How can a small protein cover a surface where greasy side chains lie among charged ones? It must bury the hydrophobic groups while leaving each charge either a partner or access to water. That is the problem at this site on a bacterial NADPH-dependent FMN reductase-like domain-containing protein.

Target sequence: MAEEFKVLGVCGSLRKASFSMAALRACKDMAPAGMTISIATIGDIPMYNQDVFDAGVPESAKRFYAEIAAADGVLIATPEYNFSMPPVLKNAIDWVSKMPKQPFDNKPIAVFSASQGPLGGARVQYDVRKVLVQLWGLVLPRPEVFIGTAQTKFDAQGKLTDETTRKFLNELLAGFKTWIERMRAAKPK

Starting binder, a 63-residue minibinder with two helices: MSQGDKEFIWNLLKETMVITEEVTAFYFAKKNGGELSEEQQKAIENIIEALEEIMEAYIQLLL

Computed backbone of the complex, before any changes:
């Protein structure tokens, strides 16, 4: 009856002091009952190159594929680099998208963004959403969470300190849990 | 509904998700560029709301 959903968290930033990663870790810590979040490694996936693909898909890309395929849902935390998607995130998506039976198809997905600017990555978030719906991902449309002025929302240890941001992330996680349930029930057998 | 009917509605739901994200991204870009009147902003917001209602209706048909 109460089912445990395995959610794969993916962060578009590799740096240790990433606010997107800090927010994703906060999500892992506050995941509602019935949901567990594990965080993927994507920094070891080489740049997509058709010649590399033809010679043999890297083990790191196969690992990421398998993690997505096994997950009940995927939660993406993205920073905004030059108004756009970080290259490491796009690269990881591109590798997986080229593999047979790509696992974003029919996968429940939630996206949130964080930036030091006031818009909280609104520009990048819609780009990421568009890429994932194009891959037939089942992207949760609402609530939308944009963490603006992210440097003011975390302490020096990367712990979330802003109660409004905590509330919005809790609402996102609860909405995402419901979304996973609804998509599984609605999907034709 | 038959299994084939359900697969048809499921595919319509997924296509509606694509359209909704495209319209929403368009709206955000134009609004931030100051390229939309108040009336145009309201019209596009109504379109987005309607698309989300259509998604909900498809989900209800499938549940």
């Amino acid at each position: 009856m109460a089912e445990e959903f395995k959610v794969l968290g993916v962060c578009g930033s590799l740096r240790k002091a990433s606010f997107s990663m800090a927010a994703l870790r906060a999500c892992k810590d506050m995941a509602p009952a019935g949901m567990t979040i594990s965080i993927a490694t994507i920094g070891d996936i080489p740049m997509y190159n058709q010649d590399v693909f033809d010679a043999g898909v890297p083990e790191s890309a196969k690992r990421f594929y398998a993690e997505i395929a096994a997950a009940d849902g995927v939660l993406i935390a993205t920073p905004e680099y030059n108004f756009s998607m970080p290259p490491v995130l796009k690269n990881a998506i591109d590798w997986v998208s080229k593999m047979p039976k790509q696992p974003f198809d029919n996968k429940p997905i939630a996206v949130f963004s964080a930036s030091q600017g006031p818009l909280g990555g609104a520009r990048v978030q819609y780009d990421v959403r568009k890429v994932l719906v194009q891959l037939w991902g089942l992207v949760l449309p609402r609530p939308e969470v944009f963490i603006g002025t992210a440097q003011t929302k975390f302490d020096a240890q990367g712990k979330l300190t802003d109660e409004t941001t905590r509330k919005f992330l809790n609402e996102l996680l609860a909405g995402f849990k419901t979304w996973i349930e609804r998509m599984r029930a609605a999907k034709p057998k | 509904m038959s299994q084939g009917d359900k697969e048809f509605i499921w595919n319509l739901l997924k296509e509606t998700m694509v359209i909704t994200e495209e319209v929403t991204a368009f709206y955000f870009a134009k609004k931030n560029g100051g390229e939309l009147s108040e009336e145009q902003q309201k019209a596009i917001e109504n379109i987005i709301e309607a698309l989300e209602e259509i998604m909900e209706a498809y989900i209800q048909l499938l549940l």

The structures here are computed rather than measured, so every effect on binding is a prediction.

## Positions 21, 24 and 56

What happens when E21D/T24F/E56Y alters both helices? The variant is predicted to be very harmful, and the starting design remains the current lead.

Originally, binder E21 and E56 form salt bridges with target R129 and R182, respectively, and binder T24 rests against target Y126. Shortening one acid and removing the other could break those bridges, but the variant cannot be placed reliably on the target, so its contacts are unknown.

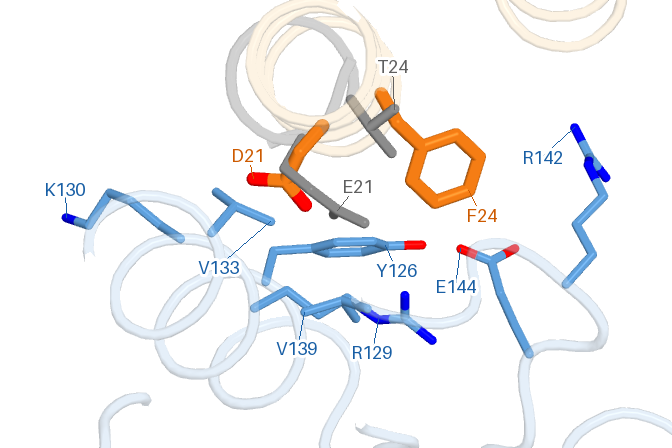
E21D and T24F near target Y126, R129 and V133, with old side chains gray, new ones orange and target residues blue. Each close-up shows one of several predicted models, with close polar atoms joined by dashes; the description keeps to bonds found in a majority of the models.

## Positions 13, 20 and 32

Is there room on helix 1 for the aromatic rings of L13F/T20Y/N32F? This set is predicted to boost binding greatly and becomes the current lead.

The old side chains made little or no lasting contact. Now F13 lies against target W179 and M183, Y20 against target P141, and F32 against target L119. Binder M17, A25 and F28 also gain contacts. Burying more hydrophobic surface probably explains the gain, though no single ring can take the credit.

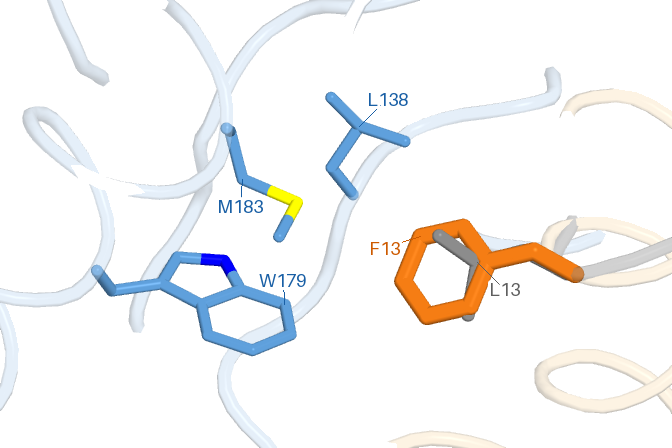
L13F beside target L138, W179 and M183.

## Positions 13, 21 and 32

How does helix 1 respond to F13I/E21Q/F32P? The result is expected to be a weaker binder and is set aside.

Neither I13 nor P32 keeps the hydrophobic contacts of the ring it replaces, and proline may also disturb the helix. Q21 still touches target R129 and V133, but a neutral amide cannot form the salt bridge. Any of these losses could contribute.

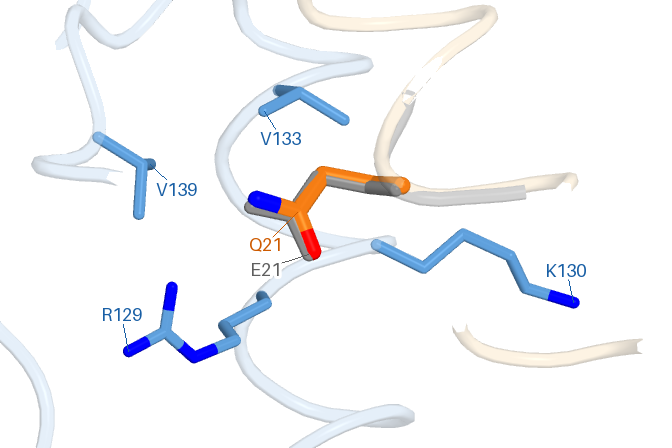
E21Q with target R129, K130 and V133.

## Positions 15, 20 and 32

What about the polar side chains of E15D/Y20S/F32K, all on helix 1? They are predicted to diminish binding sharply and are not kept.

The shorter D15 loses target W136, and S20 loses target P141, as does binder M55. K32 still reaches target L119, although binder F28 no longer does. Uncovering the target's tryptophan and proline is a plausible cost.

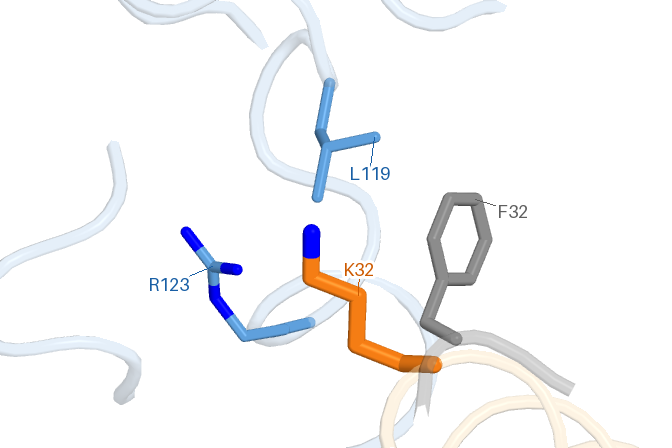
F32K next to target L119 and R123.

## Position 17

Does a branched side chain, M17L, matter in the middle of helix 1? The edit is predicted to be harmless but brings no gain, so methionine stays.

Leucine retains target L138 and V139 and trades target W179 for V133. This hydrophobic patch seems to accept either shape.

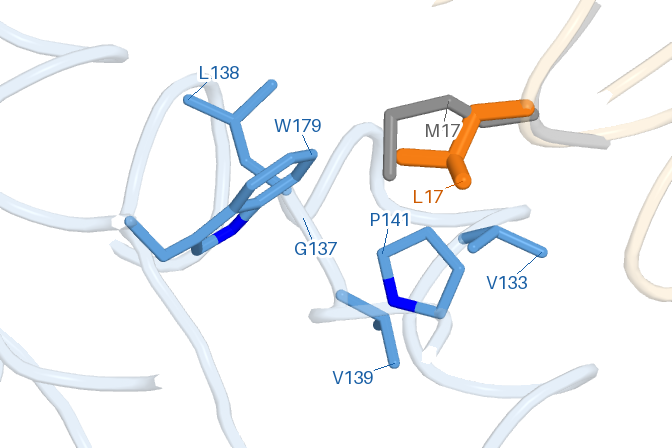
M17L among target V133, L138, V139 and W179.

## Position 7

What does E7I do by removing a charge early in helix 1? Predicted binding hardly moves, and the current lead stands.

Both side chains lean on target P188. Proline offers no charge to pair with, which may be why the acid is dispensable.

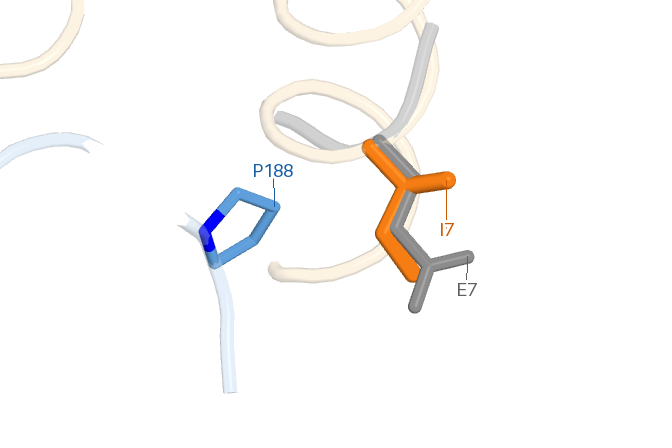
E7I alongside target P188.

## Position 3

And if Q3R adds a charge near the binder's N-terminus? The variant is expected to bind about as well, and it is not adopted.

Arginine preserves glutamine's hydrogen bond to the backbone of target K189 and also lies against that residue. Extra contact at the very end of the target chain apparently adds little.

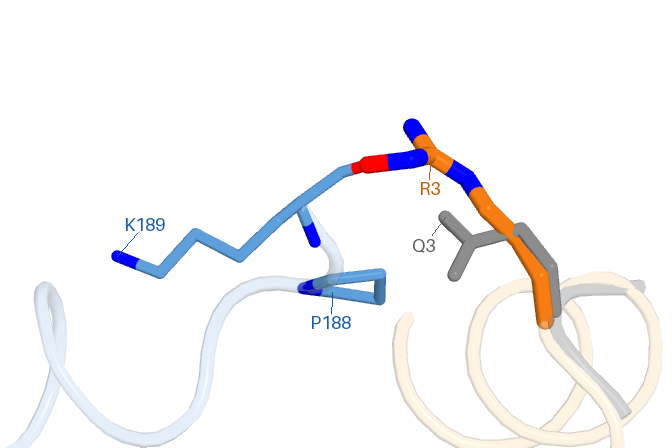
Q3R near target P188 and K189.

## Position 24

How does a lysine on helix 1, T24K, fare at this arginine-rich site? It is predicted to be helpful, and this variant becomes the current lead.

Like threonine, K24 touches target Y126, but it also reaches target E144 to form a salt bridge. That pairing seems to outweigh the nearby positive charge of target R129. Binder M17 and F32 also pick up contacts, with target V133 and R123 respectively.

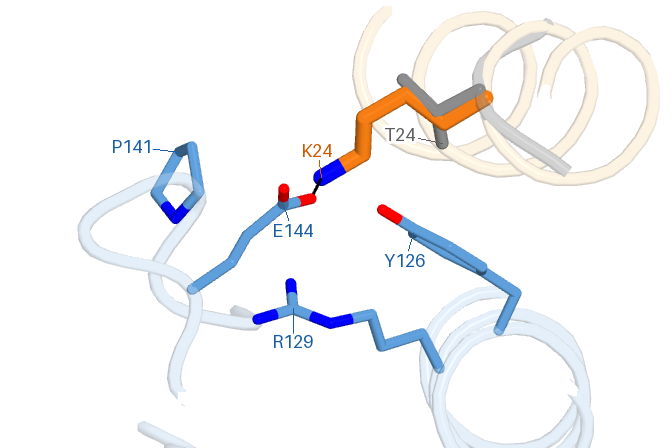
T24K with target Y126, R129 and E144.

## Positions 3, 7 and 52

What follows from Q3W/E7Y/E52T, with rings early in helix 1 and a smaller residue on helix 2? The combination is predicted to diminish binding and is dropped.

W3 gives up the hydrogen bond to target K189 for contact with target P188, which Y7 only grazes. T52 still touches target R142 but loses the salt bridge. Binder E49 takes up that pairing, so the contacts leave the main cause uncertain.

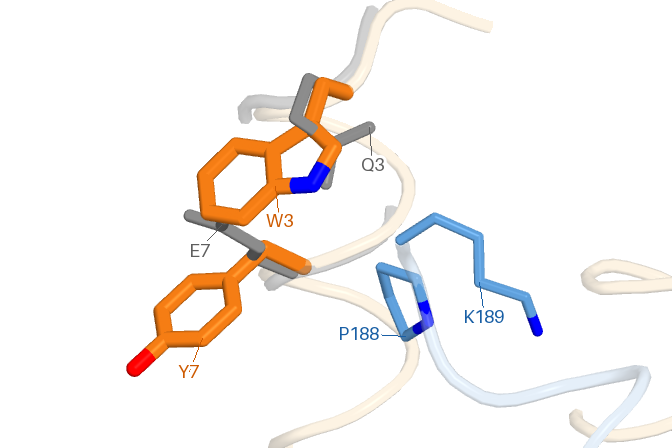
Q3W and E7Y beside target P188 and K189.

## Positions 15, 21 and 25

Can the acids of helix 1 be rearranged, as in E15L/E21L/A25E? This variant is expected to be a much weaker binder, so the current lead holds.

L15 keeps contact with target W136, and L21 with target R129 and V133, but the bridge to R129 is gone. E25 gains a bridge to target K130, which alanine merely touched, yet it sits close to the negative target D127. The lost pairing and new repulsion may together outweigh that gain.

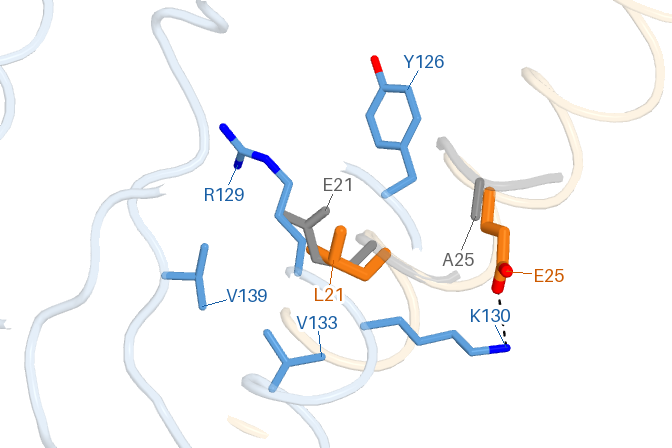
E21L and A25E near target R129, K130 and V133.

## Positions 7, 25 and 60

What would you expect from E7I/A25Y/Q60E, spread over both helices? The set is predicted to be harmless, without enough benefit to be kept.

I7 again meets target P188. Y25 extends beyond alanine's contact with target K130 to target Y126 and D127. E60 forms a salt bridge with target R182, which glutamine only brushed. These added contacts do not explain the flat outcome.

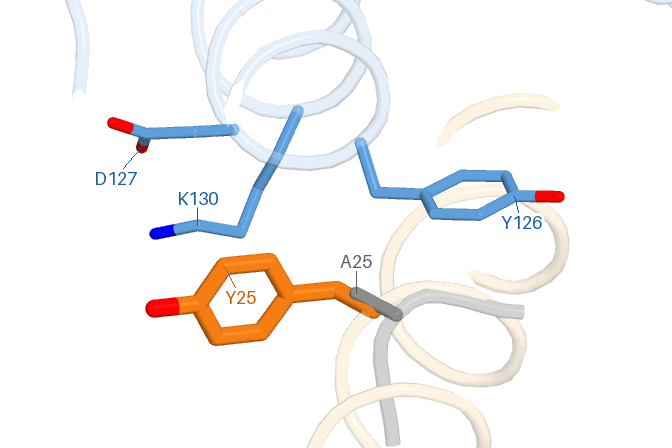
A25Y with target Y126, D127 and K130.

## Position 18

What happens when V18K puts a charge midway along helix 1? Expected binding is essentially unchanged, and valine remains.

Lysine keeps valine's contacts with target V133 and W136 and adds a hydrogen bond to target Q134. Its hydrocarbon stem probably stands in for the valine.

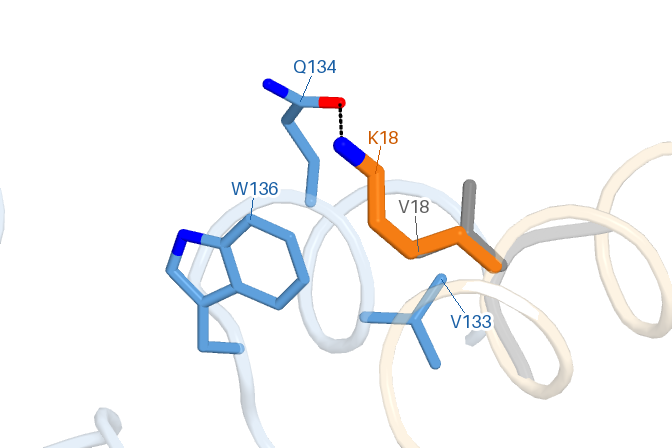
V18K beside target V133, Q134 and W136.

## Positions 24, 60 and 62

How do K24F/Q60D/L62F, on helix 1 and the end of helix 2, work together? They are predicted to be very harmful and are discarded.

F24 touches target Y126 and E144 but leaves that acid without its lysine partner, a likely penalty. D60, like glutamine, scarcely reaches target R182, while F62 keeps target A186 and adds P188. Binder W10 and F13 also lose packing against target N106 and W179, respectively, so the damage may be distributed.

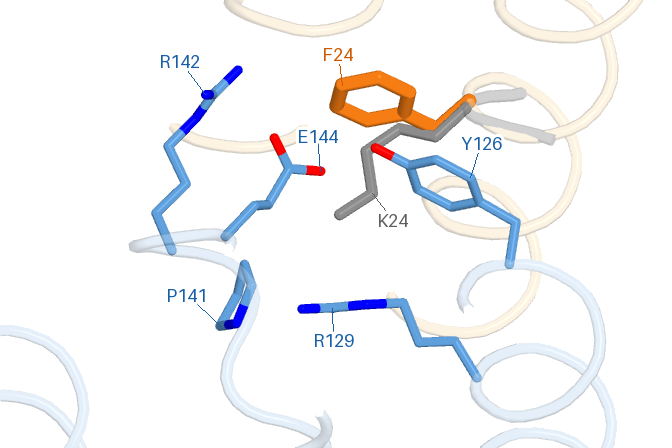
K24F among target Y126, R129 and E144.

## Positions 17, 18 and 32

What does M17L/V18L/F32Q do to the binding face of helix 1? The predicted effect is neutral, leaving the current lead in place.

L17 holds target V133 and L138 but loses V139 and W179, and L18 preserves valine's contacts. Q32 loses target R123 and only skims L119. This suggests that the ring at binder position 32 is dispensable, at least alongside these edits.

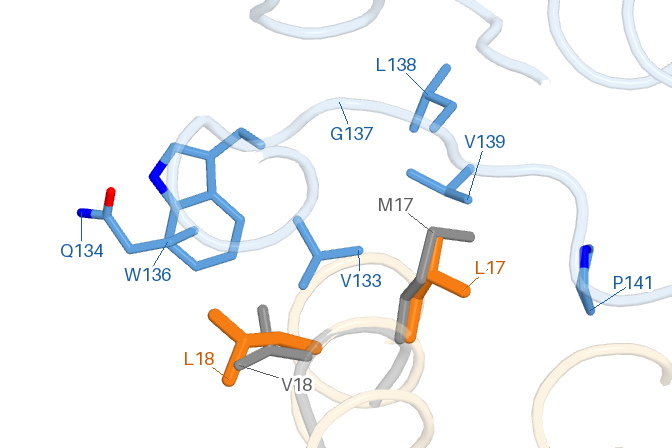
M17L and V18L near target V133, W136 and L138.

## Positions 3, 18 and 32

Where does Q3E/V18K/F32H, spanning helix 1, leave the design? It is expected to be neither a stronger nor a weaker binder, and is not carried forward.

E3 loses the hydrogen bond to target K189. K18 covers target V133 and W136, as valine did, and adds Q134. H32 exchanges phenylalanine's packing for a hydrogen bond to target R123. These changes may be minor, or they may offset one another.

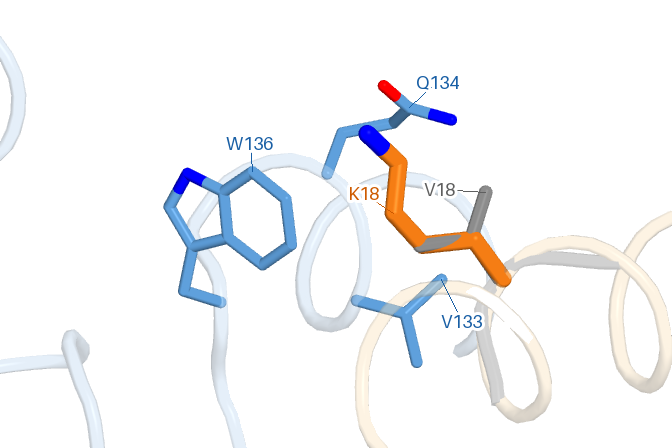
V18K with target V133, Q134 and W136.

## What this target wants

The best design carries L13F/T20Y/T24K/N32F. It is expected to be a much stronger binder than the starting design, and its interface is modelled with confidence.

Final sequence: MSQGDKEFIWNLFKETMVIYEEVKAFYFAKKFGGELSEEQQKAIENIIEALEEIMEAYIQLLL

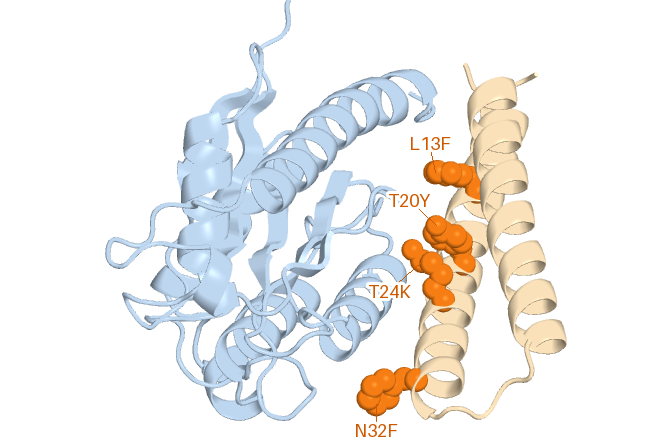
The whole final complex, with the target pale blue, the binder pale orange and the side chains changed by L13F/T20Y/T24K/N32F as orange spheres.

The predictions favor a long hydrophobic face on helix 1, with aromatic F13 against target W179 and M183 and Y20 against target P141, although these positions change only in groups. Binder W10, F28, M55 and I59 supply further packing but are never varied. Position 17 accepts methionine or leucine, position 18 accepts valine, leucine or lysine, and position 32 can take glutamine or histidine in the combinations tried.

They also favor well-placed charges: lysine at binder position 24 for target E144, the only gain traced to a single edit, and glutamate at position 21 for target R129. On helix 2, binder E52 and E56 pair with target R142 and R182.

The predictions argue against replacing binder E15 or E21, shrinking the rings at 13 and 20, or putting phenylalanine at 24, though each warning comes from combined edits. Extra contact alone is no assurance of better predicted binding, so the favored approach is to cover the hydrophobic patches while keeping these charges paired.